# Tuning a minibinder against a streptococcal MerR regulator

The target is a MerR family transcriptional regulator from Streptococcus.

Target sequence: MSYTIKETSKRTGLTLHTIRHYCDLDLIPSLQRDENNNRIFDEASIHWLYAIKFLRQSQMSLKEIRQFFEKYQYDPTKSSDRKKLLQKAIQVSDEKLQQTIQEHDRLKHELEAYLDNVDCEKNKEI

Starting binder: SGLSEGEKAEMGVMHEIGTAIFNYYMTNAKKLLKETKDTEAEVIAAGGDPKALEILQKGKDVVNNFMAEMRELYKEFLDAFAKALA

In silico complex, binder last:
């Protein structure tokens, strides 16, 4: 199964510019091209992009990620079971973080509204 | 155990990636918790409005529950690597 860069962008949440940048840095192994020289992405490429996305979110530079992968001979296609476990953990953790941020933000707005109302009641008495 | 040098190197990379991801989520959670605790200190200094403190406690609980869940997920991740290395 293969995907265009636009389909890959939609699926990973990465911009087209970001995906191209990662390809230019050779961070995605076994990347192929069609007869029109367009980049073609497969499931392994998608999982690799997810790994890079979450390492970047962990404040690793692209240089550090590249050196890390080169040093340890990382190949997601050869360790698919362990890779799938890591990616499932990443997806679950990201969903949970987003839910946590949303609920915390809701409580922050509840606090702000409450404090504004207390100030309004105080001003009415004056 | 019977892992090749390539398999040992791969396990090391996956462990470091998993640890970096855990640290990323914990860092985000700790920032939210610090913001809540800073606001709590301000509320206490202003007289300790009980309703405001109740809302702030719910905010701390939400973040602390996430952190507890992340610690359990990370423990399971580490246990899986320990089994693979044995």
């Amino acid at each position: 199964m293969s995907y265009t860069i636009k389909e890959t962008s939609k699926r990973t949440g990465l911009t087209l510019h970001t995906i191209r940048h990662y390809c230019d840095l050779d961070l995605i192994p076994s990347l192929q091209r069609d007869e029109n020289n367009n980049r073609i992405f497969d499931e392994a490429s998608i999982h690799w992009l997810y790994a890079i996305k979450f390492l970047r979110q962990s404040q690793m530079s692209l240089k550090e990620i590249r050196q890390f992968f080169e040093k340890y001979q990382y190949d997601p296609t050869k360790s698919s079971d362990r890779k799938k476990l890591l990616q499932k953990a990443i997806q679950v953790s990201d969903e949970k973080l987003q839910q946590t941020i949303q609920e915390h933000d809701r409580l922050k707005h509840e606090l702000e509204a409450y404090l504004d109302n207390v100030d309004c009641e105080k001003n009415k008495e004056i | 155990s019977g892992l090749s040098e390539g398999e040992k190197a791969e396990m090391g990379v996956m462990h470091e990636i998993g640890t970096a991801i855990f640290n990323y989520y914990m860092t985000n959670a700790k920032k939210l918790l610090k913001e809540t605790k800073d606001t709590e200190a301000e509320v206490i200094a202003a007289g300790g409005d009980p309703k405001a403190l109740e809302i702030l406690q719910k905010g701390k609980d939400v973040v602390n529950n996430f952190m507890a869940e992340m610690r359990e997920l990370y423990k399971e991740f580490l246990d899986a690597f320990a089994k693979a290395l044995a």

Every structure and change in binding here is a computer prediction, not a measurement.

## The binder's first helix

Q: Are phenylalanine in place of Tyr24 and alanine in place of Leu32 predicted to strengthen or weaken binding?

A: Predicted to weaken it. In the starting design, Tyr24 rests against the target's Gln57 and Ser58, and Leu32 against its His104. The mutations remove a hydroxyl and some hydrophobic bulk, but the variant cannot be placed reliably, so contacts offer no explanation.

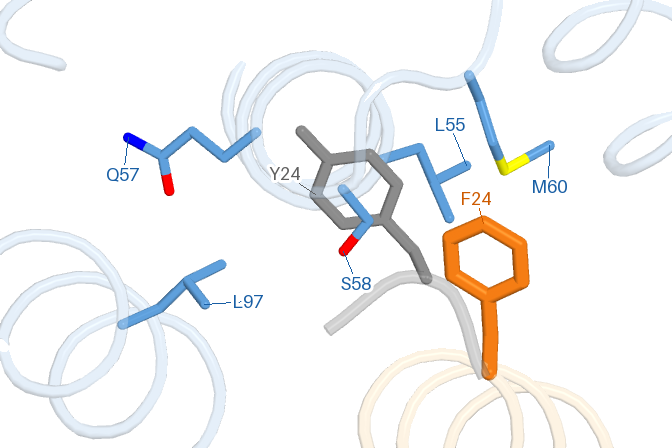
Phenylalanine (orange) in place of Tyr24 (gray), with target residues including Gln57 and Ser58 in blue. Here and below, any dashes link polar atoms that lie close in one sampled model; only those that persist from model to model count as bonds in the text.

Q: Does tryptophan in place of Leu32 make a stronger predicted binder than the starting design?

A: No, a far weaker one. Again no reliable pose emerges. The space beside the target's His104 may fit leucine but not a bulky double ring.

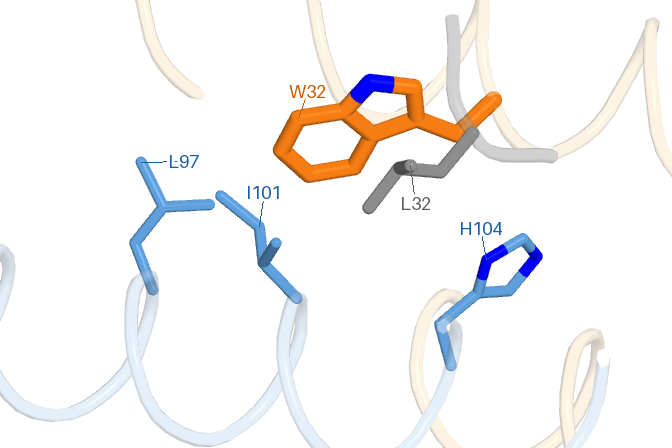
Tryptophan in place of Leu32, laid onto the earlier pose beside target Leu97, Ile101 and His104.

Q: Any predicted binding penalty from arginine in place of Glu10?

A: None; it's a bonus, and the mutation is kept. Glu10 forms a salt bridge with the target's Arg82, whereas arginine lies against its Phe69 and Gln73. The binder shifts, bringing its Met11 and Met14 onto target Trp48, so the gain may reflect the new seating as a whole.

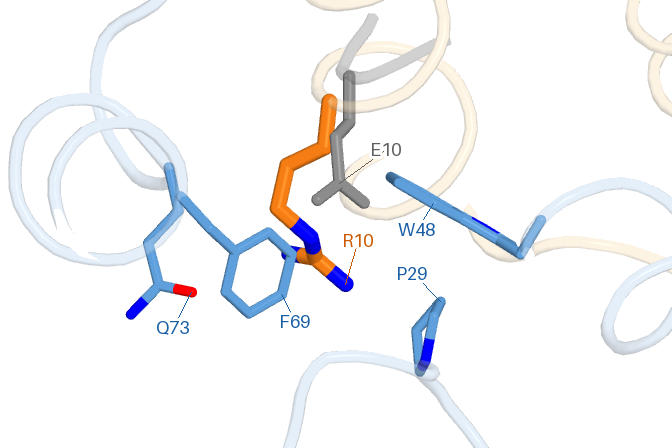
Arginine in place of Glu10 near target Trp48, Phe69 and Gln73, with the old binder laid onto the new pose.

## Both helices and the surface around target Lys96

Q: Should glutamine in place of Met70 and arginine in place of Phe81 strengthen or weaken predicted binding?

A: Strengthen it greatly, and both second-helix mutations carry forward. Met70 packs against target Lys96, which glutamine only grazes, while position 81 moves from target Ala51 to His47. Polar side chains may suit these spots better, though neither mutation can be credited alone.

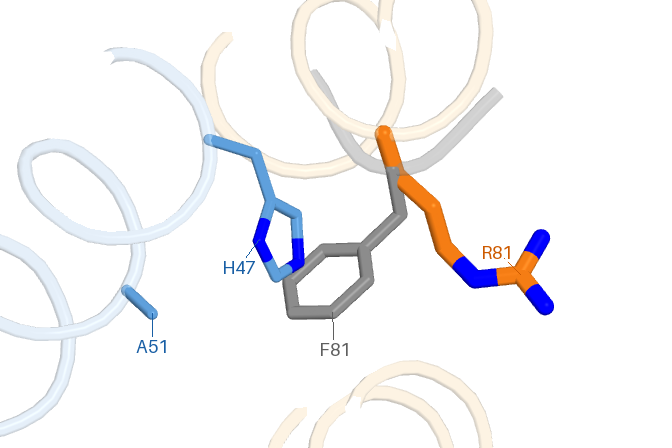
Arginine in place of Phe81, with target His47 and Ala51.

Q: With arginine in place of Asn28 and glycine in place of Gln70, is predicted binding stronger than in the best design so far?

A: No, far weaker. Arginine keeps Asn28's contact with target Leu97 and adds a salt bridge to Asp94, while glycine loses the light touch on target Lys96. Glycine tends to destabilize helices, which may outweigh the new bridge, but arginine could also be responsible.

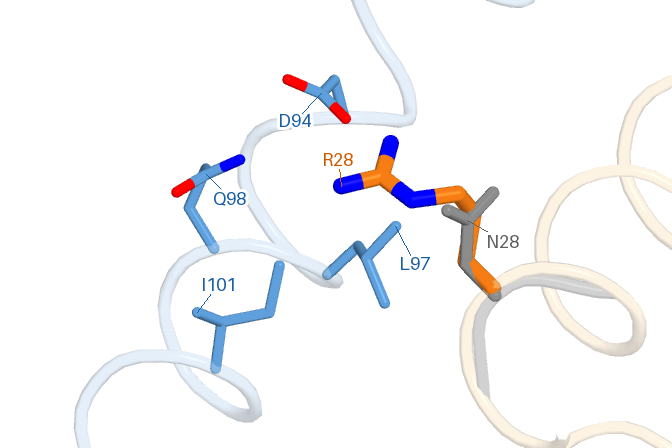
Arginine in place of Asn28, near target Asp94 and Leu97.

Q: Is there a computed binding penalty for aspartate in place of Glu69?

A: None, and no bonus either, so Glu69 stays. Glutamate hydrogen-bonds to target Gln57 and pairs with Lys96; the shorter aspartate holds neither. These links may add little because water competes for them.

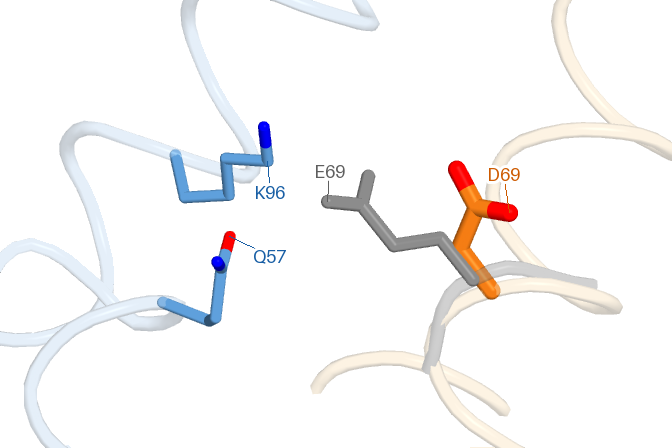
Aspartate in place of Glu69, with target Gln57 and Lys96.

Q: Are serine in place of Tyr25 and valine in place of Lys83 expected to strengthen or weaken binding?

A: Expected to weaken it. Tyr25 nestles among the target's Ser58, Ser93, Lys96 and Leu97 and hydrogen-bonds to the Ser93 backbone; serine merely brushes Leu97. Valine removes a positive charge near target Arg11 and meets Glu43. That looks harmless, making the lost ring the likelier cause.

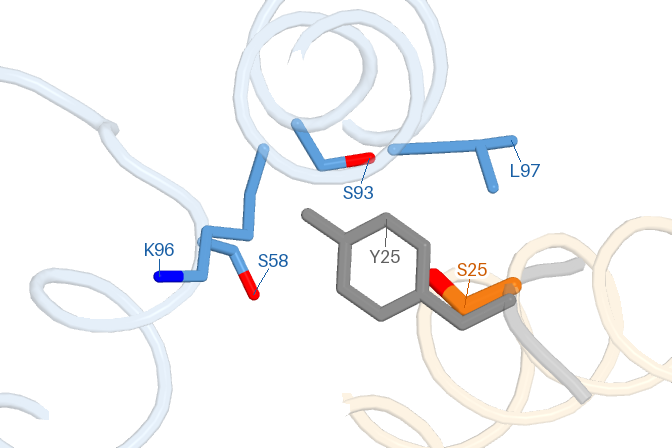
Serine in place of Tyr25, among target Ser58, Ser93, Lys96 and Leu97.

## The first helix and the target's aromatic residues

Q: Is isoleucine in place of Val13 predicted to improve on the best design so far?

A: No, it is equivalent, and valine stays. Both touch target Tyr72, and isoleucine exchanges the target's Tyr74 for Pro76, apparently an even trade.

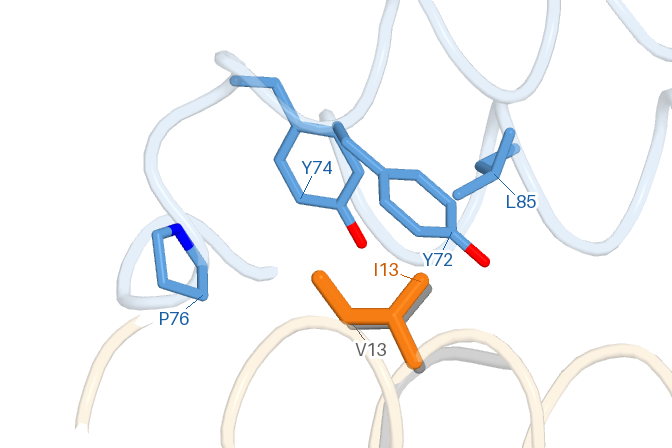
Isoleucine in place of Val13, near target Tyr72, Tyr74 and Pro76.

Q: Any modelled binding penalty from isoleucine in place of Gly18 and serine in place of Val63?

A: None; it's a gain, and both are kept. Gly18 scarcely reaches target Phe54, whereas isoleucine packs against both Ala51 and Phe54. Serine gives up Val63's contact with target His104. Filling the hydrophobic gap at position 18 plausibly drives the gain, though it is not tested alone.

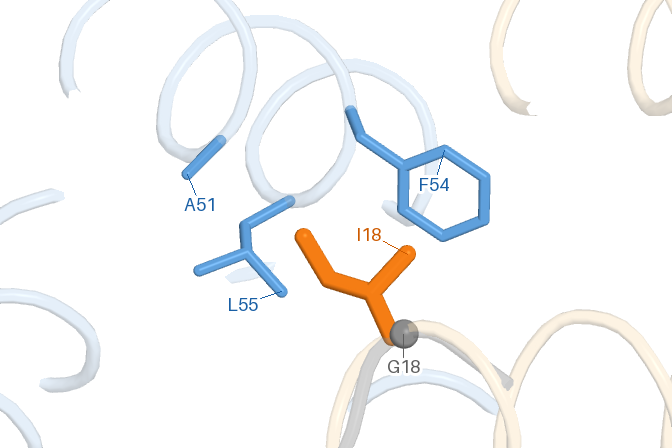
Isoleucine in place of Gly18, with target Ala51, Phe54 and Leu55.

Q: Do phenylalanine in place of Arg10 and leucine in place of Val62 strengthen or weaken predicted binding?

A: Neither; it stays about the same, and the pair is dropped. Phenylalanine adds contacts with target Phe68 and Phe69 but loses Pro76 and the hydrogen bond to the Gln73 backbone. Leucine keeps target Glu103 and also reaches Thr100 and His104. Extra packing may offset hydrogen bonds lost here and elsewhere.

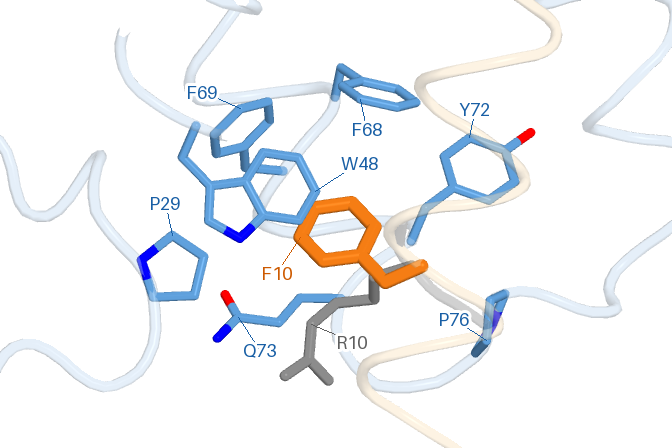
Phenylalanine in place of Arg10, near target Trp48, Phe68, Phe69, Tyr72 and Gln73.

Q: Do tryptophan in place of Ile18 and serine in place of Glu35 give a stronger predicted binder than the best design so far?

A: No, a much weaker one. Tryptophan keeps target Ala51 and Phe54 and adds Tyr50, but the binder's Met14 loses target Leu55 and Phe69, suggesting crowding. Serine forfeits Glu35's hydrogen bond to target His104 and salt bridge with Lys108. Either mutation could do the damage.

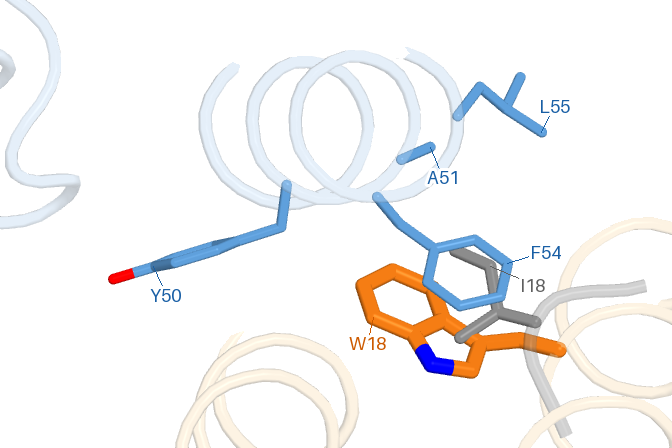
Tryptophan in place of Ile18, near target Tyr50, Ala51 and Phe54.

## Along the target's long helix

Q: Any predicted cost to binding from phenylalanine in place of Leu56?

A: None, and no benefit, so leucine stays. Leu56, on the second helix, sits against target Leu111, which the ring only skims. The binder's Val43 gains contact with Leu111, perhaps compensating.

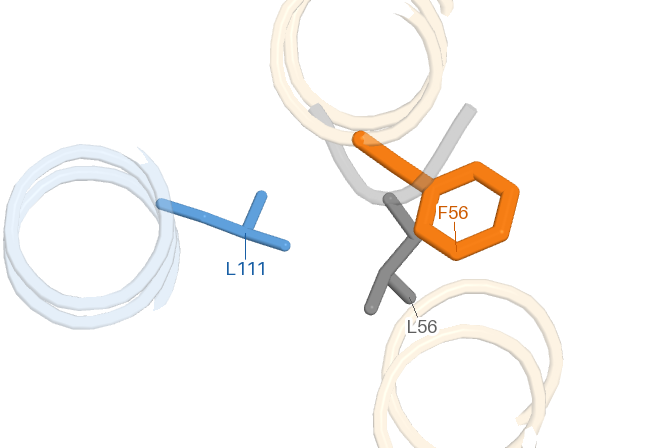
Phenylalanine in place of Leu56, with target Leu111.

Q: Is glutamine in place of Ala20 predicted to strengthen or weaken binding?

A: Neither, and this round leaves alanine in the first helix. Ala20 lightly touches target Leu86 and Ile90, while glutamine leans on Leu86. There seems to be room here, but little reward for filling it with glutamine.

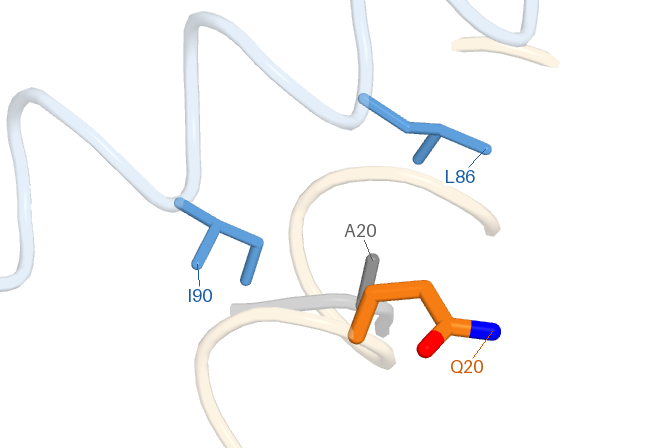
Glutamine in place of Ala20, with target Leu86 and Ile90.

## Around target His47 and His104

Q: With serine in place of Met14, is modelled binding stronger than in the best design so far?

A: No, equivalent, so methionine remains. Met14 contacts target Trp48, Ala51, Leu55 and Phe69; serine retains Trp48 and hydrogen-bonds to His47. The binder's Ile17 and Ile18 pick up target Phe68 and Leu55 respectively, which may cover the loss.

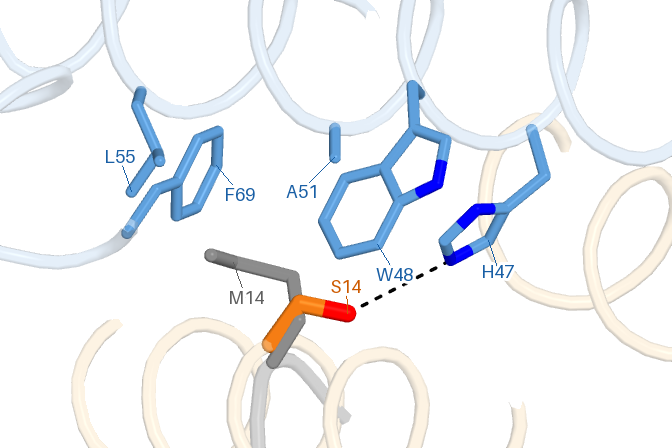
Serine in place of Met14, near target His47, Trp48, Leu55 and Phe69.

Q: Any expected binding penalty from aspartate in place of Glu35?

A: None, and no bonus either; Glu35 stays. Both acids hydrogen-bond to target His104 and form a salt bridge with Lys108, so the shorter one apparently reaches far enough.

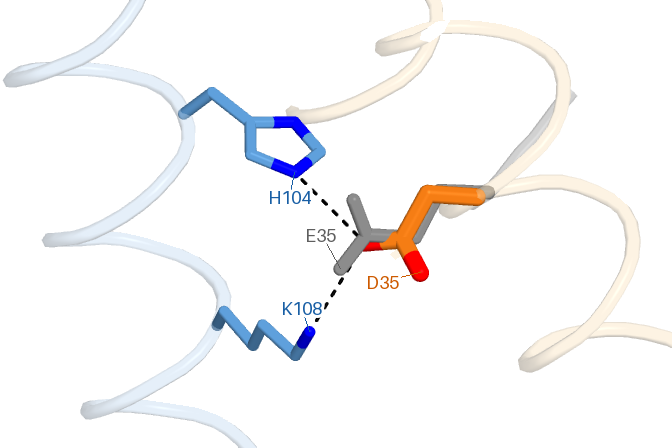
Aspartate in place of Glu35, with target His104 and Lys108.

Q: Are valine in place of Lys58 and leucine in place of Phe77 predicted to strengthen or weaken binding?

A: Predicted to weaken it, so neither is kept. Position 58 still meets target Leu107, and position 77 keeps target His47 and Ala51 while adding Tyr50, so these contacts don't explain the decline. Valine's poor fit to helices may matter, as may the lost salt bridge between binder Glu76 and target Lys53.

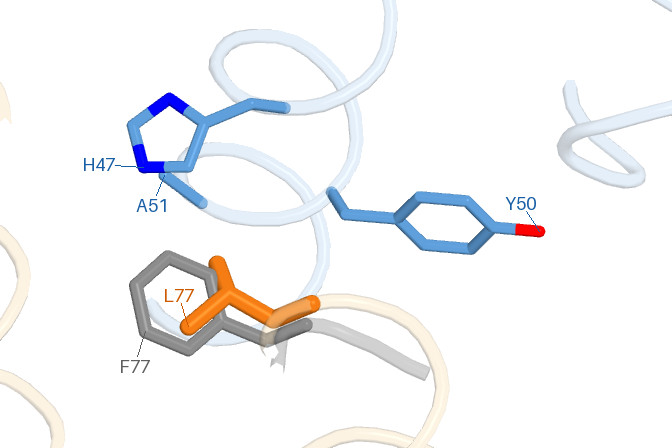
Leucine in place of Phe77, with target His47, Tyr50 and Ala51.

## The whole interface

The best design overall carries Arg10, Ile18, Ser63, Gln70 and Arg81. It is predicted to bind far better than the start, with a confidently modelled interface.

Final binder: SGLSEGEKARMGVMHEIITAIFNYYMTNAKKLLKETKDTEAEVIAAGGDPKALEILQKGKDVSNNFMAEQRELYKEFLDARAKALA

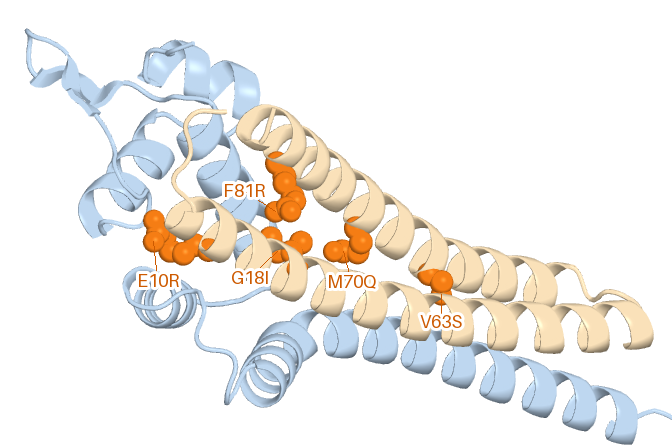
The final complex, with the target pale blue, the binder pale orange and side chains that differ from the start as orange spheres.

The predictions favor a first helix with arginine or phenylalanine at position 10, against the target's aromatic patch around Trp48, and leucine at 32, beside target His104. Paired mutations suggest, less firmly, a medium hydrophobic side chain at 18 against target Phe54, tyrosine at 25 against target Ser93, and an acid at 35 facing target Lys108, where glutamate and aspartate serve equally.

On the second helix, they favor polar Gln70 together with Arg81, and keeping Lys58 with Phe77. Binder positions 13, 14, 20, 56 and 69 tolerate the mutations tried without improving.

The predictions argue against tryptophan at 32 and, from paired rounds only, against tryptophan at 18, serine at 25 or 35, glycine at 70, and phenylalanine at 24 combined with alanine at 32.